How does an antibody grip a surface that mixes exposed aromatic rings with acidic loops? The rings want cover, while the carboxylates and backbone groups beside them need polar partners if they are to give up water. That was the problem posed by our target, an ASCH domain-containing protein from Eubacteriales.

The target sequence: MKEGYKLEDTIILNGKVGWVNTGDDADSIIGIQNIQKVKRFSGEEIVVSNDGFAFSKEMESRCGWLDRYASIQMLTGDTPIDMDHIDETKIVSMEGITESEYYHRYSDYTGYLWTEEEFKCGGHDLLKILEGNMGKYIHIEIELYSRC

The starting antibody Fv: VH: EVQLQESGPSLVKPSQTLSLTCSVTGDSVTSGSWSWIRKFPGNKLEYMGYINKDGNPNYHPSLKSRISITRDTSKNQYYLQLNSVTTEDTATYYCASPKDIVWGAGTTVTVSS VL: DIVLTQSPATLSVTPGDSVSLSCRASQSVRFFLHWYQQKSHESPRLLIKYAHKLASGIPSRFSGSGSGTDFTLSINSVETEDFGMYFCQQIYDDSPTFGGGTKLEIK

Here is the predicted structure of the unmutated complex.
């Protein structure tokens, strides 16, 4: 129940879970590949790179992830997800307050300063969930709410 | 173009110290972390350690008591010393550029009486 | 140490076949995983860096995928020059380790 909240946007993603290249060497973010555009309830169309939708980066910079209540539904599979013929019993749902946290670790071997990220909805780390579905097809629907 | 060349003895007796030199051209040994890696008979690779851009080494824990990696920046070379060798140290020894992008040709060292 | 387990140990194929080689880590290394090729009497050659990025000069028939603990090297339409040893290496921590290797051989 989202009492005291106002729906601000719905983001729908359909594609394949994979690494999205955002730069050289260690600059990669887990995301959705083979997606040409992101559909939004607000009507605004997000054009993503040919490499895909870098999940945490796009959600924070363009979709207004921070300080929200989110309701998320996911469906994964070994073949492309046909939204006209979905098995609703296989939908995974989560909801709660949106959070992100950044950790830094220096690697003497590579000379890189790593940024590790937690990206949570209701305590569930979405980046880890996506990584656990690497190479699978996914359909994600995200409702973002703000407090009235 | 970065090139690396290992040099040193091909035969070492047990209990002696194995000493190898890596000569580097096309880059400075101070540009990053420069590695020593060895390949045992049977195709097993072991990462031995590196010397970082500041000249500080880092060693594989299993070798830490008997390995030394040093460098000479004026010669653009870095060195491996492995003390108290046994026949189990028979391997092909490679030096490698930062991030192990470029490897030397390798030098085979046999430890035998 | 982070242990990398490669499978299969040996893979016999005919040129033109497509193959996949597995590397599993004892703990998450995120995407900090490299793949190397070593042909007979040659030094190792970097193929894939950071799980999925092709190294410079590597043919596009090679690709890498995976994250965390499970990684795959794929070769689409194996060529005669591809036979040899393949190794994965984790570079997540300052104690890099290698997998035991997969031998790719003809027939």

Every structure and binding outcome here was computed, with no experiment behind it. Numbering runs sequentially along each chain; antibody residues carry VH or VL, and all others are the target's. Each step modified the reference, our best design so far.

## Step 1

We began with VH D100L, VL H52I and VL Y92F. VH D100 had hydrogen-bonded to Y109, VL H52 had touched W19 and S28, and VL Y92 had bonded to R105 through its backbone. On the matter of this trio, predicted binding suffered badly. No reliable pose emerged. Each mutation removed a polar group, but we could not single one out.

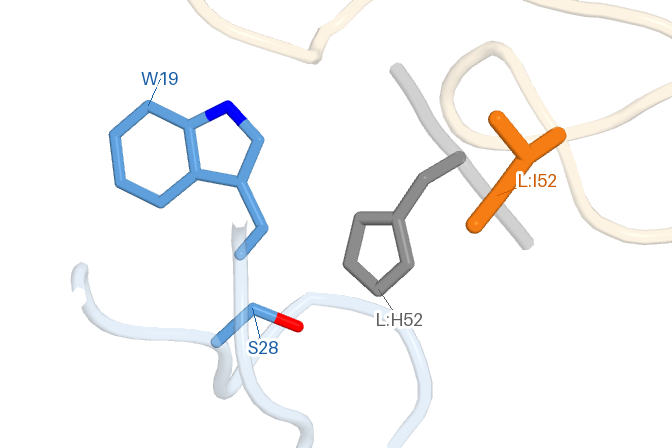
VL H52I near W19 and S28, with the old side chain gray, the new one orange and target residues blue. Dashes in these pictures mark polar contacts in a single prediction; only those that persist from model to model count as bonds in the text.

## Step 2

Next came VH Y50K and VL F32Y. The tyrosine had bonded to D108 and lain against Y109; the phenylalanine had rested on W114. This pair sent predicted binding far below the reference. The model found no convincing complex. Perhaps lysine, despite suiting an acidic neighbor, could not replace the ring.

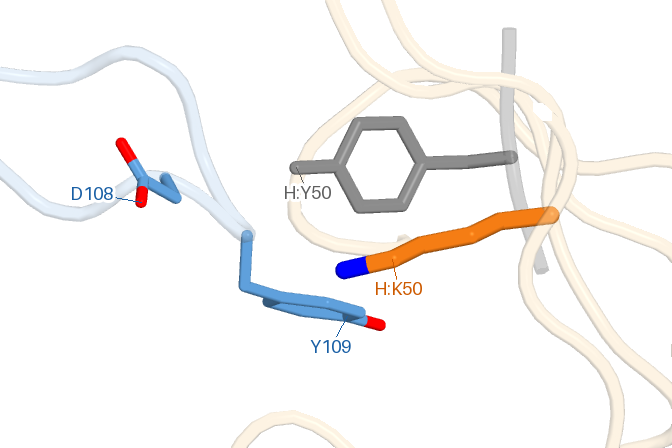
VH Y50K beside D108 and Y109.

## Step 3

VL R30T, VL K49D and VL Y92F replaced the salt-bridge partners of E116 and D25, and the backbone partner of R105. Modelled engagement of the target waned sharply. No placement was trustworthy. Removing two positive charges and adding a negative one plausibly clashed with this acidic surface.

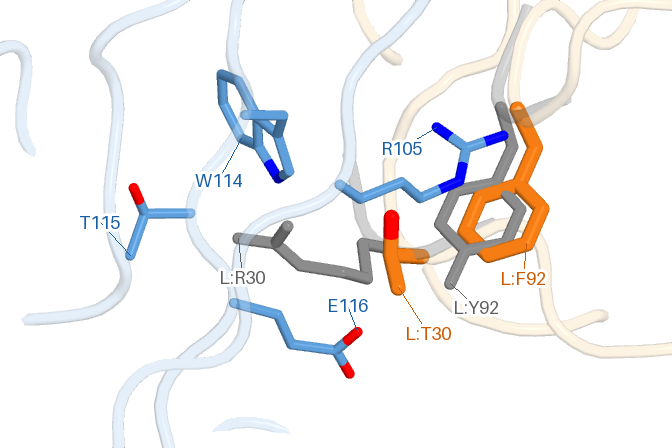
VL Y92F and VL R30T with R105, W114 and E116.

## Step 4

VL D94Y changed an aspartate that had hydrogen-bonded to the backbone of D108 and Y109. The predicted binding call was much weaker than the reference. With no dependable pose, we could only infer that a bulky ring fitted poorly against that loop.

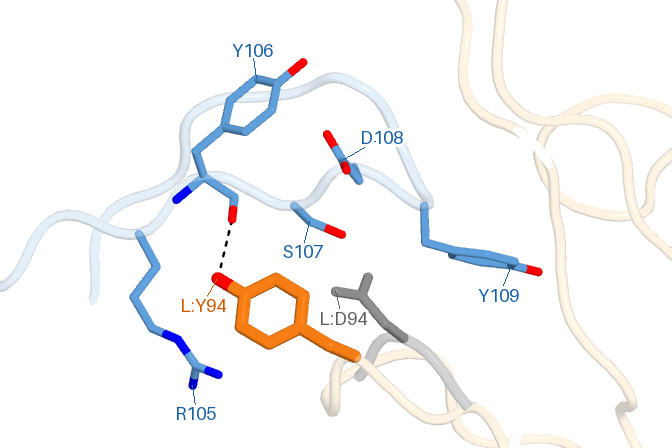
VL D94Y beside the target stretch from R105 to Y109.

## Step 5

VH Y50M and VL F31Y altered one ring contacting D108 and Y109, and another contacting W19 and A26. For these mutations, computed binding suffered heavily. The complex was unresolved, leaving us unable to separate the lost ring from the added hydroxyl.

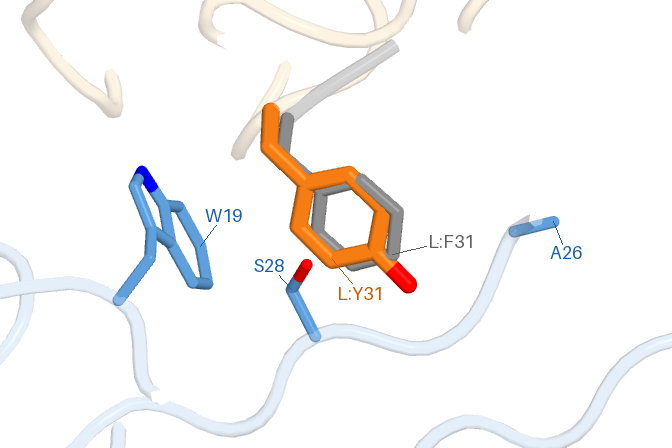
VL F31Y near W19, A26 and S28.

## Step 6

VL H52Y replaced a histidine that had leaned on W19 and hydrogen-bonded to S28. It put predicted binding up against the reference, and we carried it forward. Tyrosine kept both interactions, and VL F31 reached S28, although the VH K99 salt bridge to D25 and some other contacts disappeared. The larger ring may have covered W19 better.

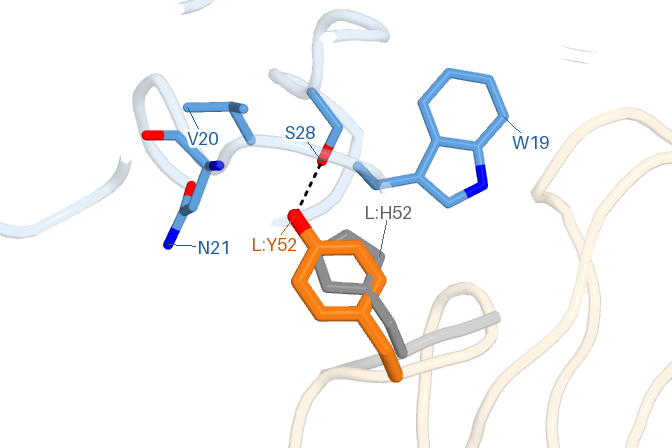
VL H52Y with W19, V20, N21 and S28.

## Step 7

Then came VL F31N, VL A51V and VL I91V. VL F31 had touched W19, A26 and S28, VL A51 had no steady partner, and VL I91 had met Y109. Predicted engagement intensified, making this the reference.

VL N31 stayed against W19 and added a hydrogen bond to the A26 backbone. VL V51 grazed W19, VL V91 retained Y109, and the VH K99 salt bridge returned. Satisfying a backbone group may have helped, but the three mutations shared the credit.

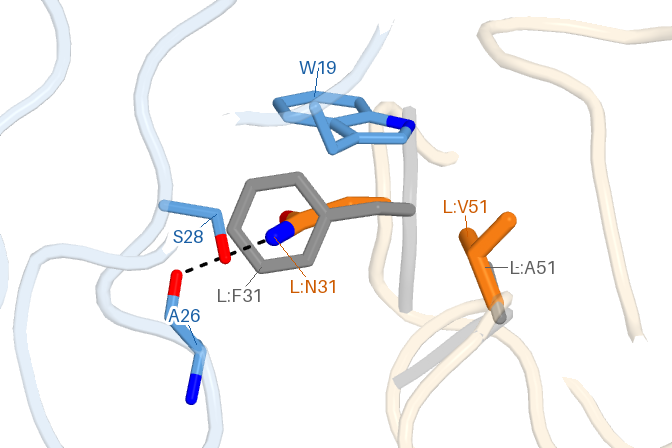
VL F31N and VL A51V near W19, A26 and S28.

## Step 8

VL Y50R, VL V51L and VL K53R came together. VL Y50 had covered D25 and A26, VL V51 had brushed W19, and VL K53 had bonded to N21 and the backbone of G23, D25 and D27. The call was a large drop in predicted binding. No credible pose remained. Extra positive charge perhaps could not compensate for disturbing a closely fitted loop.

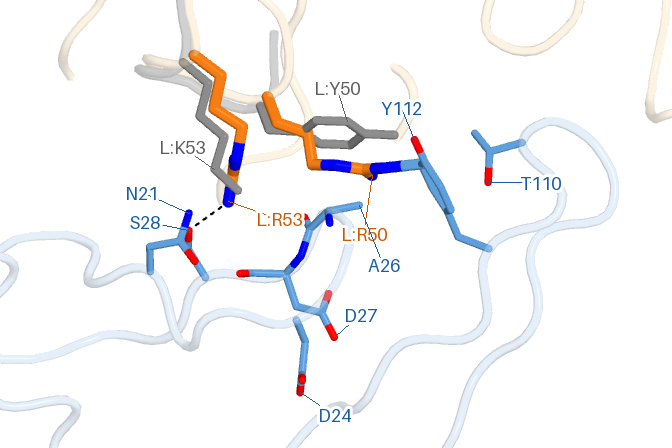
VL K53R and VL Y50R with target residues including N21, D24, A26 and D27.

## Step 9

VL N31W exchanged the asparagine touching W19 and the A26 backbone. As for binding, the prediction suffered severely. The model could not place the antibody with confidence. Phenylalanine had fitted here, so tryptophan was probably too large.

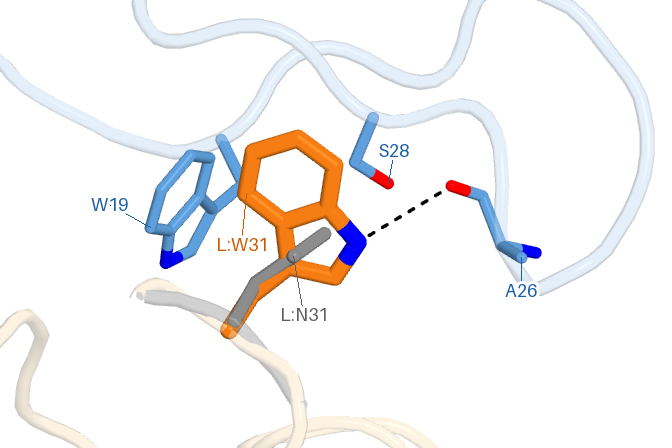
VL N31W near W19, A26 and S28.

## Step 10

VH K99R changed a lysine that had paired with D25 and touched T110. It left predicted binding roughly flat, so we kept the reference. Arginine gave up the salt bridge but bonded to the T110 backbone, apparently an even trade.

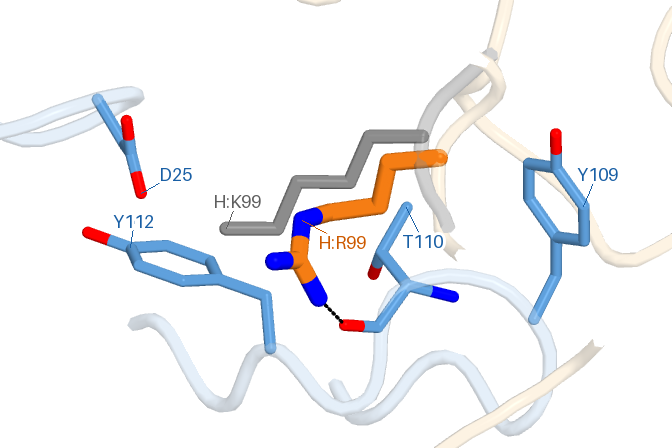
VH K99R with D25, Y109, T110 and Y112.

## Step 11

VL N31Y returned us to the asparagine beside W19 and A26. Computed engagement waned. Tyrosine touched W19, A26 and S28 and bonded to the backbone of the latter two. Elsewhere, however, VH K99 lost its D25 salt bridge, VL R30 its packing on E116 and VL F32 its hold on A26. The ring may have won local contacts by displacing its neighbors.

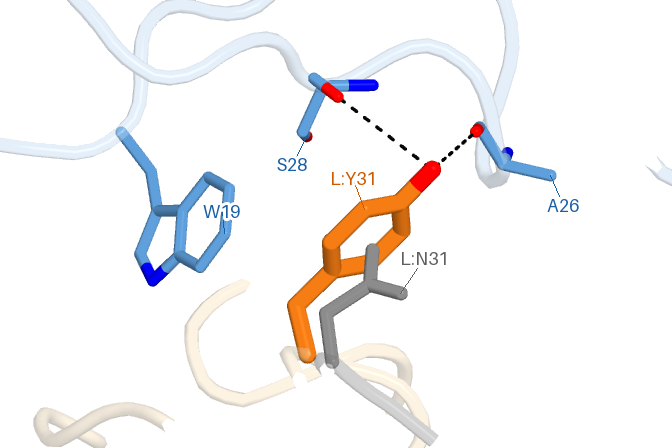
VL N31Y near W19, A26 and S28.

## Step 12

VH Y50G, VL N31I and VL D94S replaced hydrogen-bond partners of D108, A26 and Y109, respectively. The binding call came out far weaker in the prediction. No firm pose survived, possibly because both ends of the interface were disturbed at once.

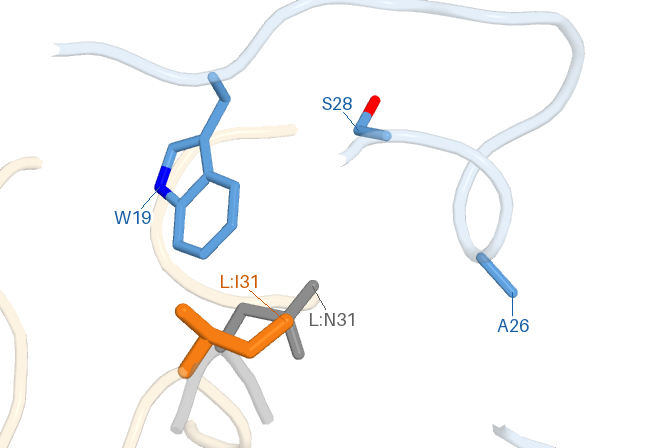
VL N31I near W19, A26 and S28.

## Step 13

Now VH Y50M stood alone, replacing the tyrosine that bonded to D108 and packed against Y109. On this mutation, predicted binding suffered. Methionine still touched D108 but lost both the hydrogen bond and Y109, suggesting that hydroxyl and ring each served a purpose. Both mutations from step 5 had now proved unfavorable singly, albeit on a later reference.

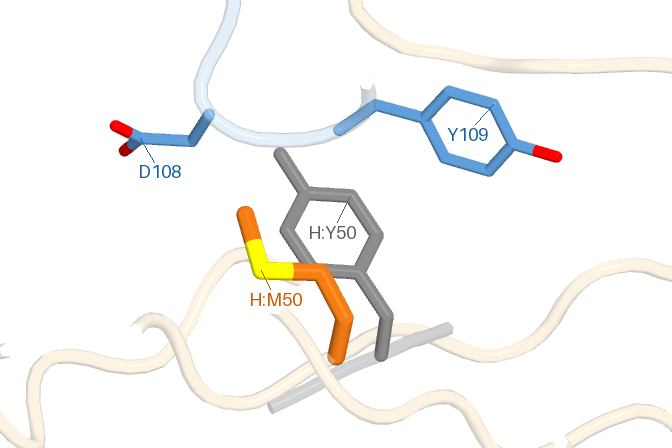
VH Y50M beside D108 and Y109.

## Step 14

Consider VH S33T with VH W34R. The serine had bonded to the D108 backbone and touched Y109; the tryptophan had no steady target contact. Predicted binding went up, and this became the reference.

Threonine kept the serine's contacts, and arginine made no lasting ones. VH S35 and VH P98 joined in around Y109, while VH D100 lost its bond there and VH K99 released D25 and T110. The pair may have reseated the loops around Y109. Because VH W34 normally belongs to the domain core, folding would need checking.

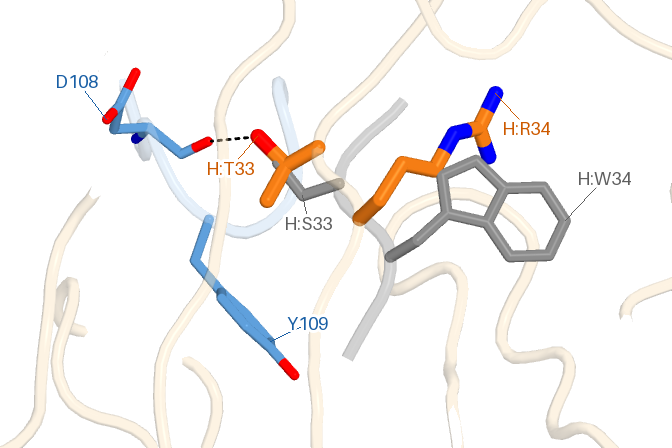
VH S33T and VH W34R with D108 and Y109.

## Step 15

VL V29I and VL D93G changed a valine without steady target contacts and an aspartate that skimmed Y109. Modelled engagement persisted essentially unchanged, and the reference stood. Isoleucine made no stable contact, and glycine grazed S107 and Y109. VL D94 lost its bond to the Y109 backbone but also moved off the like-charged D108, effects that perhaps cancelled.

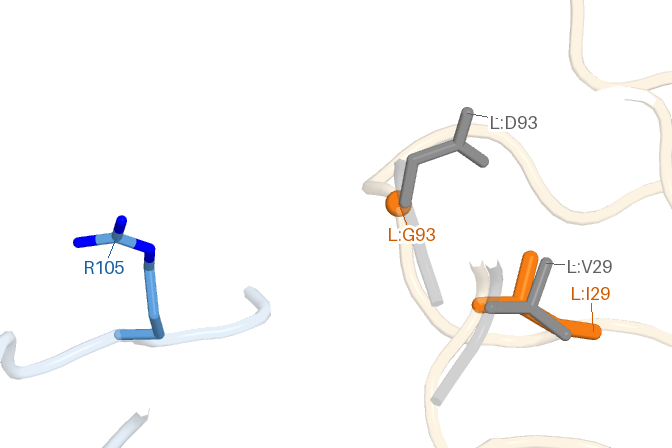
VL D93G and VL V29I, with R105 drawn.

## What this target wants

The best design came from step 14, with far better predicted binding than the start. It carried VH S33T and W34R, plus VL F31N, A51V, H52Y and I91V.

Its sequence: VH: EVQLQESGPSLVKPSQTLSLTCSVTGDSVTSGTRSWIRKFPGNKLEYMGYINKDGNPNYHPSLKSRISITRDTSKNQYYLQLNSVTTEDTATYYCASPKDIVWGAGTTVTVSS VL: DIVLTQSPATLSVTPGDSVSLSCRASQSVRNFLHWYQQKSHESPRLLIKYVYKLASGIPSRFSGSGSGTDFTLSINSVETEDFGMYFCQQVYDDSPTFGGGTKLEIK

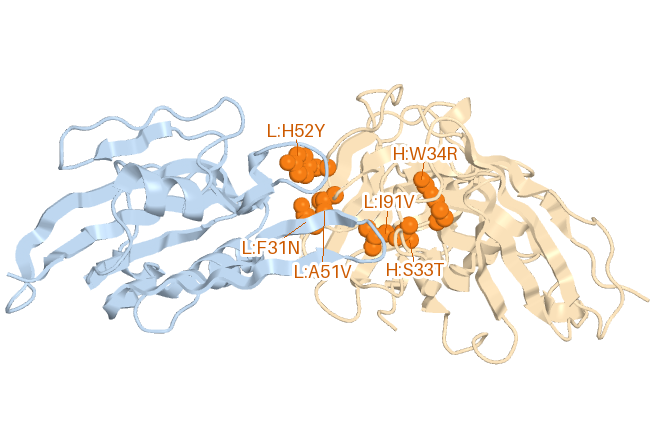
The final complex, with the target pale blue, the antibody pale orange and mutated side chains as orange spheres.

So what did the predictions favor? Around D108 and Y109, they favored a tyrosine at VH 50, supported by small polar side chains at VH 33, 35 and 52 and nonpolar packing from VH Y47, VH P98, VL V91 and VL P96. Around W19, they favored tyrosine at VL 52 and compact, polar asparagine at VL 31. The best model also kept VL F32 on W114, and VL K49, VL Y50 and VL K53 against the D25 loop, although those positions were never tested singly.

The predictions argued against large rings at VL 31 or VL 94, against losing the VH 50 tyrosine and, more tentatively, against stripping positive charge opposite D25 and E116. Above all, they favored side chains that fitted their neighbors, since extra local contacts did not guarantee a better interface.